The target was a putative quinol monooxygenase from an unclassified Bradyrhizobium, and the sequence used may be a single domain of it.

Target sequence: MTDTMMPSEQEQSPAIAAPKDARPVIVTLDMTARNAEALKQHLLTVIPSVTRKAAGQRFSWSTQDPENAARFTLIQEWDSLAQQQGYIAWRTQRGDLTTLLDMLEAPPRIEIREVFDR

The binder was a 70-residue minibinder whose interface was formed by two helices.

Starting binder sequence: NKEKIKELDKQIKAAEKVLYGYVKILLNMPNFGGSKKAKLKLFRKYKKKMRKAFKKLEALREAKRKAEQQ

Predicted complex (target, then binder):
């Protein structure tokens, strides 16, 4: 376990403000796990402790296919595309995505949709 | 030792660059052309490279922590 006595770039998500007039976005992330239980436990840790604390994060739902336990879909809403992109860049920079990608059997699939009416 | 820590910092930065390059490749594979089978083969190949790069980075970070405690 890495000792982190002060906030570091690895422990703090970016404080990015939403651009003026930005629309919210829905992000869907489809994943196929090498080990369903391992990915589930990872998500139960990371989503509350990291993802939901990110600037612009509205909600993040972790879902699992009831007929194929290895198939997971994250459904998230962000205040803006820019904040979601900043979050992904930050996760990449600190190496957090290494753990996630190692748990996957296939490349993940990301879809983004702008919310124009809610 | 200050000089040892400076050298480890340089090696850590180089190792981070290598690791992040593989992560970027893996995240962009859905945008690559080719069959599903070919993409899965490449995905597994670059995951192995990513694991090795991450292991090297972890070892360097641990060496730096130990040097800072002396």

All structures and binding outcomes described here were computed by structure prediction; none was measured.

The site on the target combined a helical surface with the loop and strand that follow it. Ile88, Ala89, Thr92, Gln93, Leu97, Thr98, Leu101 and Asp102 supplied the helical part, which was largely nonpolar but edged with polar groups. Leu104 to Pro108 formed a loop containing one acid, Glu105, and led into Arg109 and Ile110. Arg34 lay nearby. In the starting model, Val23 and Leu26 on the binder's first helix covered Leu101, while Met29 and Pro30 met Pro107. On the second helix, Leu40 and Phe43 covered the loop, Arg44 paired with Glu105, Lys47 and Arg51 approached Asp102, and Met50 and Phe54 reached Thr98.

The first candidate carried the mutation F43E on the second helix. With F43E in place, the binder was predicted to underperform the best design so far by a wide margin, and the starting design was retained. Phe43 had rested against the target's Leu104, Glu105, Ala106, Pro107 and Pro108. With glutamate there, the complex could no longer be placed with confidence. A likely reason is that the mutation put a negative charge among nonpolar residues and close to the target's own acid, Glu105.

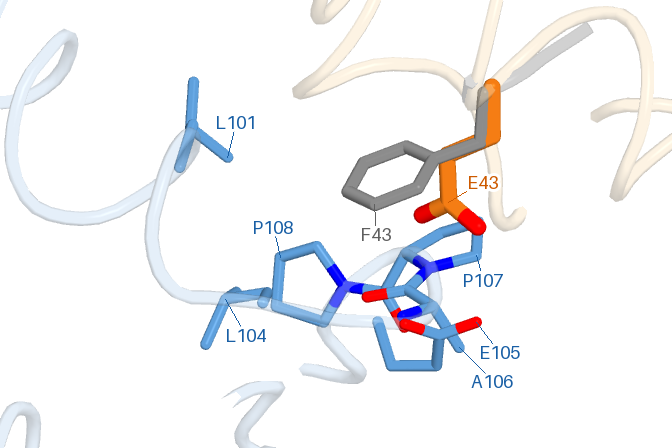
F43E, with the old side chain in gray, the new one in orange and target residues Leu101, Leu104, Glu105, Ala106, Pro107 and Pro108 in blue, laid onto the earlier design's pose. Dashes in these pictures mark polar contacts in a single prediction; a bond that most other predictions lack is treated as absent in the text.

The next candidate carried L27I, on the first helix. Under this variant, interaction with the target was predicted to be essentially unaffected, and the best design so far stayed as it was. Leu27 had made only marginal contact with the target's Leu97, Leu101 and Pro108, whereas Ile27 settled against Leu97 and Leu101. The two side chains are equally nonpolar and of the same size, which probably explains why little changed.

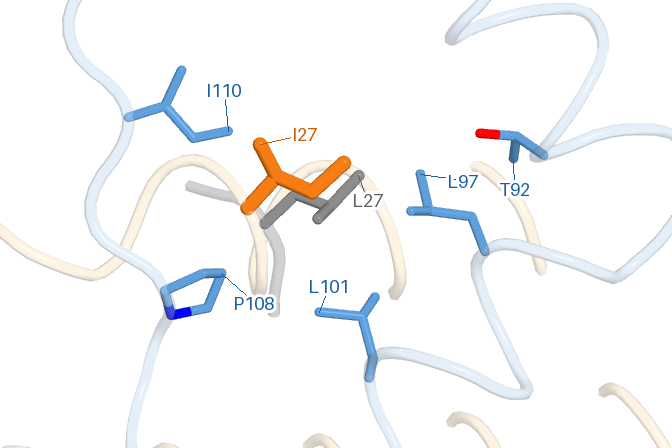
L27I beside target residues Thr92, Leu97, Leu101, Pro108 and Ile110.

Position 43 was then mutated again, this time as F43L. For this variant, affinity was predicted to be much lower than that of the best design so far, and the mutation was not kept. The phenylalanine had spanned the loop from Leu104 to Pro108; with leucine, the model again gave no trustworthy placement. Since leucine is also nonpolar, greasiness alone did not appear to be enough here, and the larger aromatic ring was probably what mattered.

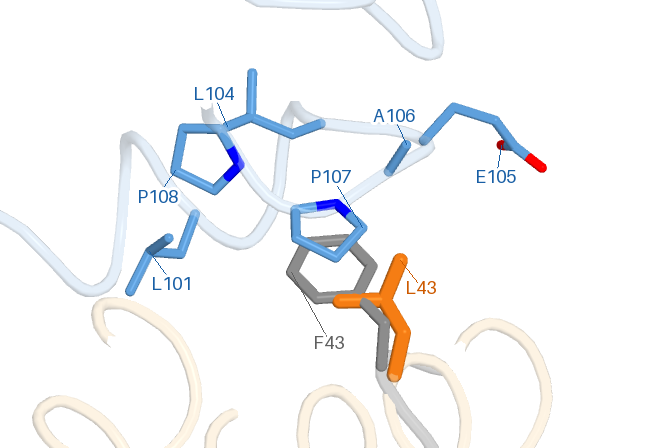
F43L laid onto the earlier design's pose, with target residues Leu101, Leu104, Glu105, Ala106, Pro107 and Pro108.

Two mutations on the second helix, R51K and R65E, were combined in the following candidate. With both in place, the binder was predicted to outperform the best design so far, and the pair was carried forward. Arg51 had formed a salt bridge with the target's Asp102 and lain against it, and Lys51 did the same. Residue 65 had no steady contact with the target either as arginine or as glutamate. The contacts therefore did not explain the gain, and it could not be assigned to either mutation.

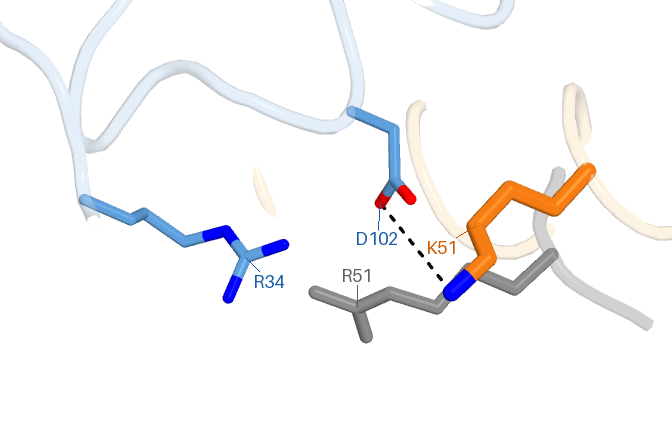
R51K beside target residues Arg34 and Asp102.

The next candidate paired K47N with L57V, both on the second helix. Under this double variant, interaction with the target was predicted to be strongly disfavoured, and neither mutation was kept. Lys47 had lain against the target's Asp102 and hydrogen-bonded to the backbone of Asp102 and Leu104, despite having the like-charged Arg34 close by. Leu57 had only grazed Gln93. No confident complex was obtained with both changes. Loss of the positive charge near Asp102 may have contributed, but the pairing left the two effects unseparated.

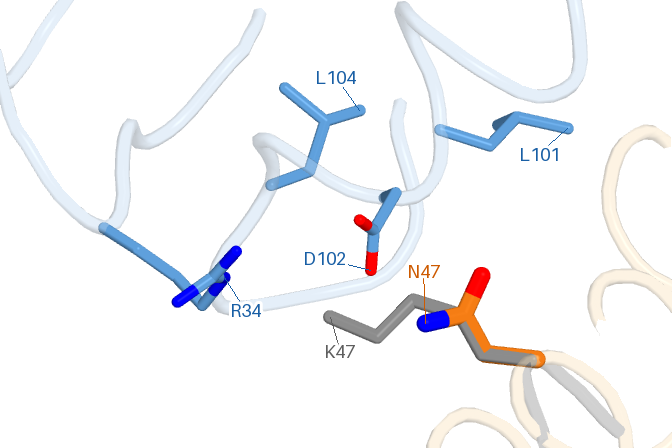
K47N laid onto the earlier design's pose, with target residues Arg34, Leu101, Asp102 and Leu104.

K47E then tested an acid at the same position, without a second change. For this variant, affinity was predicted to fall far below that of the best design so far, which was retained. The lysine's contacts with Asp102 and Leu104 were replaced by an interface the model could not place confidently. Glutamate near Asp102 would be expected to repel it, and any attraction to Arg34 evidently did not compensate in the prediction.

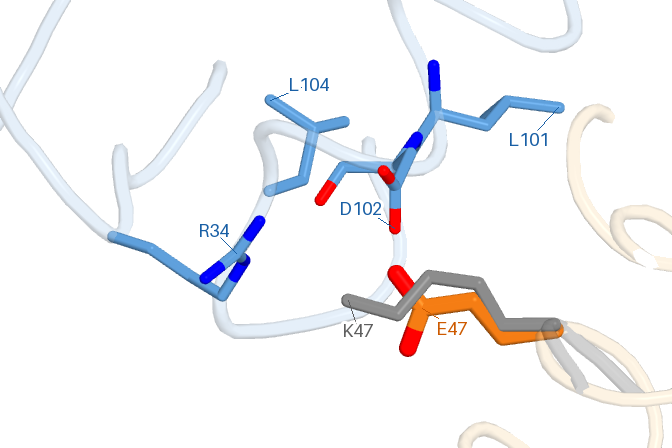
K47E laid onto the earlier design's pose, with target residues Arg34, Leu101, Asp102 and Leu104.

K47Y placed an aromatic residue there instead. With K47Y in place, the binder was predicted to underperform the best design so far by a large margin, and lysine was kept. The polar contacts of Lys47 with Asp102 and Leu104 again gave way to an unreliable placement. Tyrosine is large and can form hydrogen bonds, but it lacks the positive charge that suits a neighbouring aspartate, which is the probable weakness.

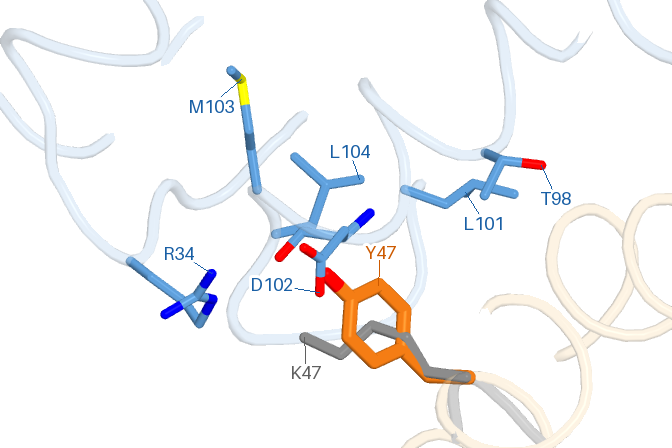
K47Y laid onto the earlier design's pose, with target residues Arg34, Thr98, Leu101, Asp102, Met103 and Leu104.

Attention then moved to the first helix, with P30S. Under this variant, interaction with the target was predicted to be strongly favoured, and the mutation was carried forward. Pro30 had rested against the target's Pro107 and Arg109. Ser30 kept the contact with Arg109, gave up that with Pro107, and gained a side-chain hydrogen bond to the backbone of Pro108. The improvement plausibly came from this new polar contact, which a proline side chain cannot make.

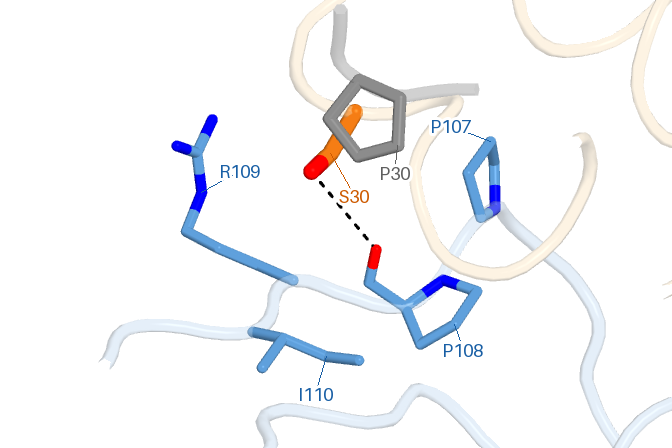
P30S beside target residues Pro107, Pro108, Arg109 and Ile110.

With serine now at position 30, the next candidate carried K47W. Its affinity was predicted to be much lower than that of the best design so far, and the mutation was rejected. Here the complex was still modelled, and Trp47 lay against the target's Asp102 and hydrogen-bonded to it. The backbone hydrogen bonds of Lys47 were gone, however, as were the contacts of Val23 with Leu101, Leu40 with Ala106, and Ser30 with the backbone of Pro108. Tryptophan's bulk and lack of charge may both have counted against it.

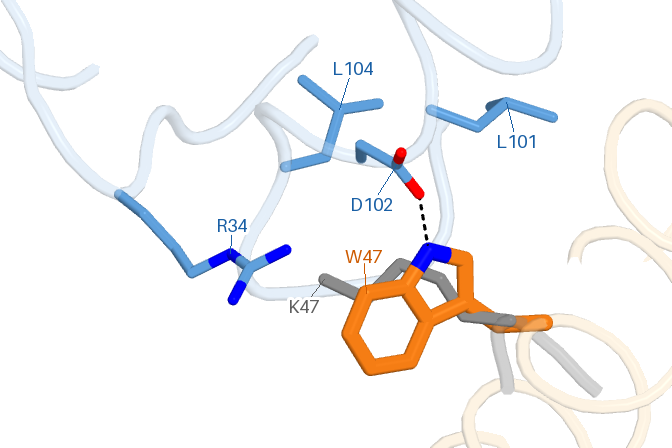
K47W beside target residues Arg34, Leu101, Asp102 and Leu104.

F54L changed a residue further along the second helix. With F54L in place, the binder was predicted to outperform the best design so far, and leucine was carried forward. Both Phe54 and Leu54 sat against the target's Gly95 and Thr98. The smaller side chain may simply have fitted better, but the listed contacts were the same and did not show why.

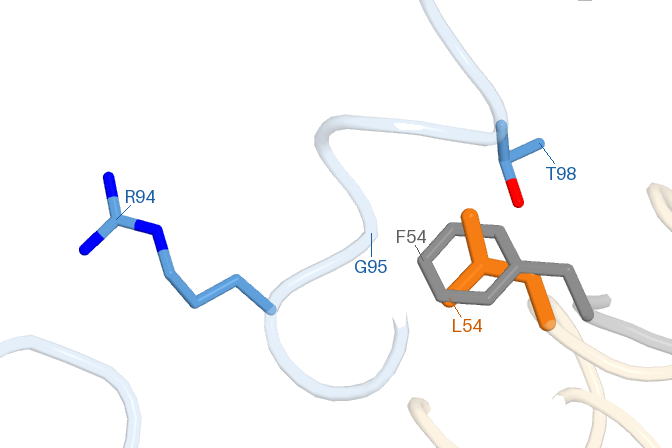
F54L beside target residues Arg94, Gly95 and Thr98.

The following candidate combined L40S and F43M. Under this double variant, interaction with the target was predicted to be strongly disfavoured, and both mutations were dropped. Leu40 had covered the target's Ala106, and Phe43 the loop from Leu104 to Pro108. With serine and methionine, no confident complex emerged. Less nonpolar cover at 40 and loss of the aromatic ring at 43 are both reasonable causes, and the candidate could not distinguish them.

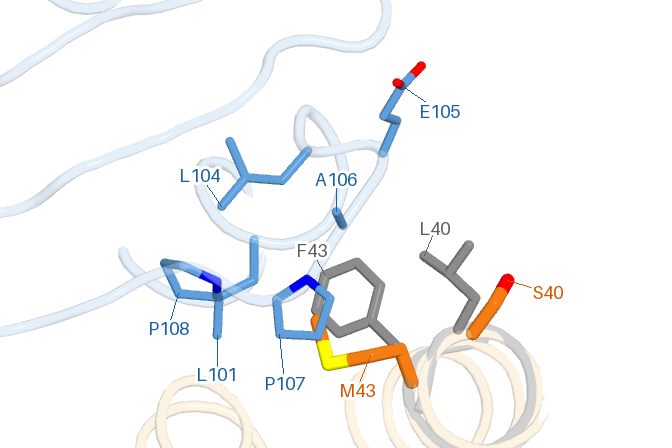
F43M and L40S laid onto the earlier design's pose, with target residues Leu101, Leu104, Glu105, Ala106, Pro107 and Pro108.

E16L, on the first helix, and L54K, on the second, were introduced together next. For this candidate, affinity was predicted to be lower than that of the best design so far, and neither mutation was kept. Residue 16 touched the target's Gln93 as either glutamate or leucine. Lys54 kept Gly95 and Thr98 and added hydrogen bonds to Thr98 and to the backbone of Gly95, while Arg44 gained a salt bridge with Glu105. More polar contacts thus accompanied a poorer prediction, which the contacts did not explain.

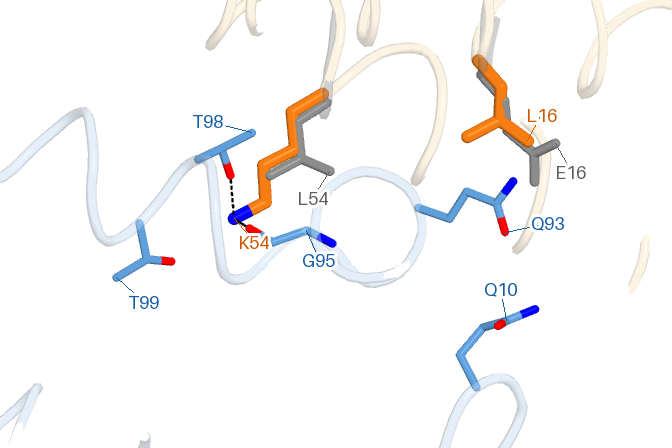
L54K and E16L beside target residues Gln10, Gln93, Gly95, Thr98 and Thr99.

E16L returned in the next candidate, now with V23Q, also on the first helix. With both in place, the binder was predicted to outperform the best design so far, and the two were carried forward. Val23 had covered the target's Thr92, Leu97 and Leu101. Gln23 kept the first two, exchanged Leu101 for Ile88, and hydrogen-bonded to Thr92, while Leu16 made only slight contact with Gln93. Nearby, Phe43 gained Leu101 but lost Leu104 and Glu105. The new hydrogen bond may have helped, although the share due to each mutation remained unknown.

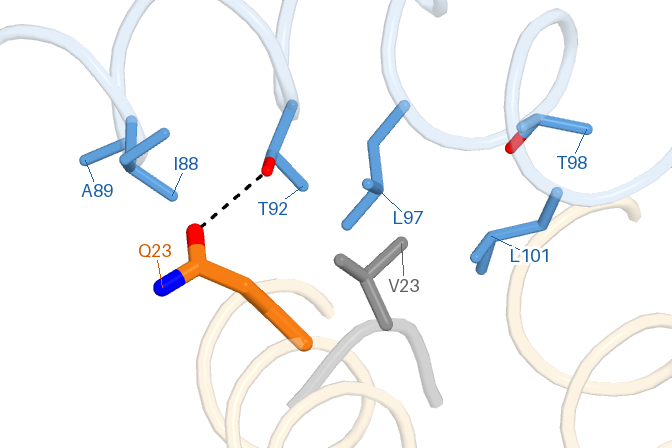
V23Q beside target residues Ile88, Ala89, Thr92, Leu97, Thr98 and Leu101.

N31F, on the first helix, was then combined with M50K, on the second. Under this double variant, interaction with the target was predicted to be strongly disfavoured, and the best design so far was retained. Asn31 had hydrogen-bonded to the target's Arg109, whereas Phe31 lay against Ile110. Met50 had covered Thr92 and Leu97; Lys50 instead met Thr98 and formed a salt bridge with Asp102. The binder also shifted on the target. The new salt bridge evidently did not offset the other changes, possibly including the lost nonpolar cover, but the two mutations were not separated.

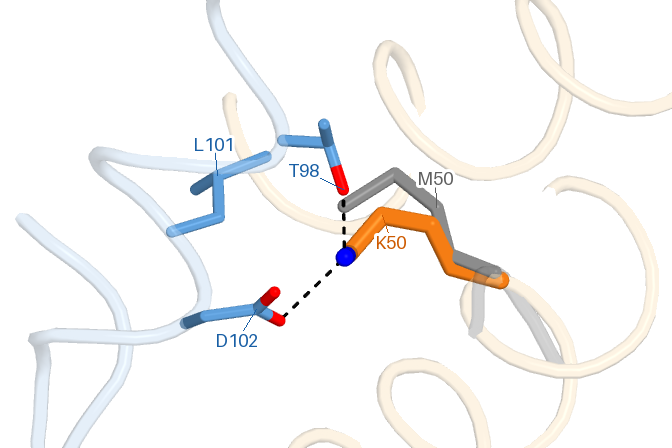
M50K beside target residues Thr98, Leu101 and Asp102, with the old binder laid onto the new pose.

The next candidate carried Y20L, on the first helix, and L40I, on the second. Its affinity was predicted to match that of the best design so far, which was left unchanged. Tyr20 had rested against the target's Ala89, and Leu20 touched both Ala89 and Thr92. Residue 40 covered Ala106 as either leucine or isoleucine. Both positions thus kept nonpolar contact, consistent with the small net effect.

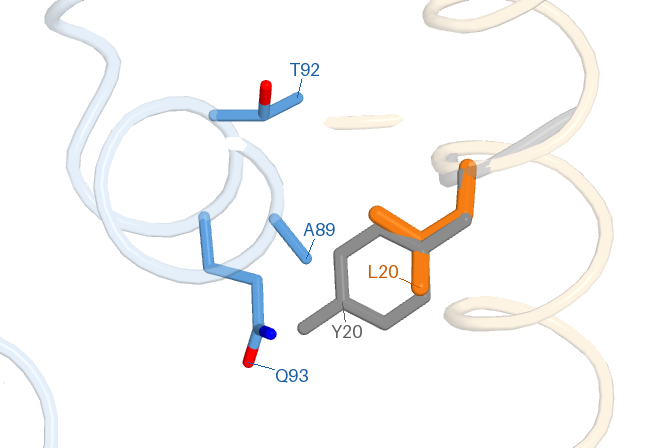
Y20L beside target residues Ala89, Thr92 and Gln93.

The last candidate carried Q23N. With Q23N in place, the binder was predicted to underperform the best design so far by a wide margin, and glutamine was kept. Gln23 had touched the target's Ile88, Thr92 and Leu97 and hydrogen-bonded to Thr92. Asn23 kept only the contacts with Thr92 and Leu97. Asparagine has the same amide group on a shorter side chain, so reach was the probable difference.

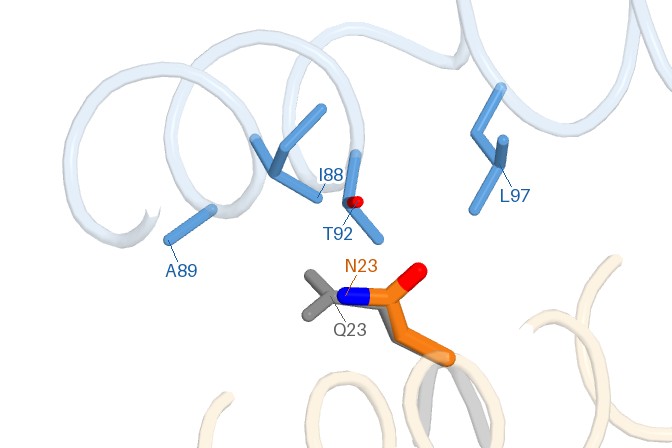
Q23N beside target residues Ile88, Ala89, Thr92 and Leu97.

The overall best was therefore the design carrying E16L, V23Q, P30S, R51K, F54L and R65E, predicted to bind far better than the starting design.

Final binder sequence: NKEKIKELDKQIKAALKVLYGYQKILLNMSNFGGSKKAKLKLFRKYKKKMKKALKKLEALREAKEKAEQQ

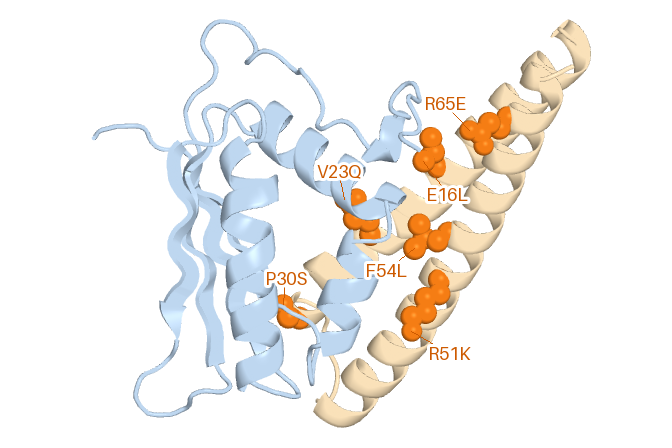
The whole final complex, with the target in pale blue, the binder in pale orange and the side chains that differ from the start as orange spheres.

Taken together, the predictions favoured a binder that met this target with an aromatic anchor, a well-placed positive charge and a few fitted polar contacts. Position 43 called for phenylalanine against Ala106 and the two prolines: glutamate and leucine each failed there alone, and methionine failed alongside L40S. Position 47 called for lysine near Asp102; glutamate, tyrosine and tryptophan were all strongly disfavoured, as was asparagine when paired with L57V. Lysine at 51 also kept a salt bridge with Asp102, though its benefit was not separated from that of R65E.

On the first helix, serine at 30 was strongly preferred to proline, and glutamine at 23 to the shorter asparagine; its advantage over valine was seen only together with E16L. Positions 20, 27 and 40 appeared to need nonpolar contact more than one exact shape. Leucine was favoured over phenylalanine at 54, while lysine there was tested only with E16L and did worse. Keeping Asn31 and Met50 was the safer choice, since replacing both was costly. The predictions advised most clearly against an acid at 43 or 47, and against judging a mutation by its number of polar contacts alone.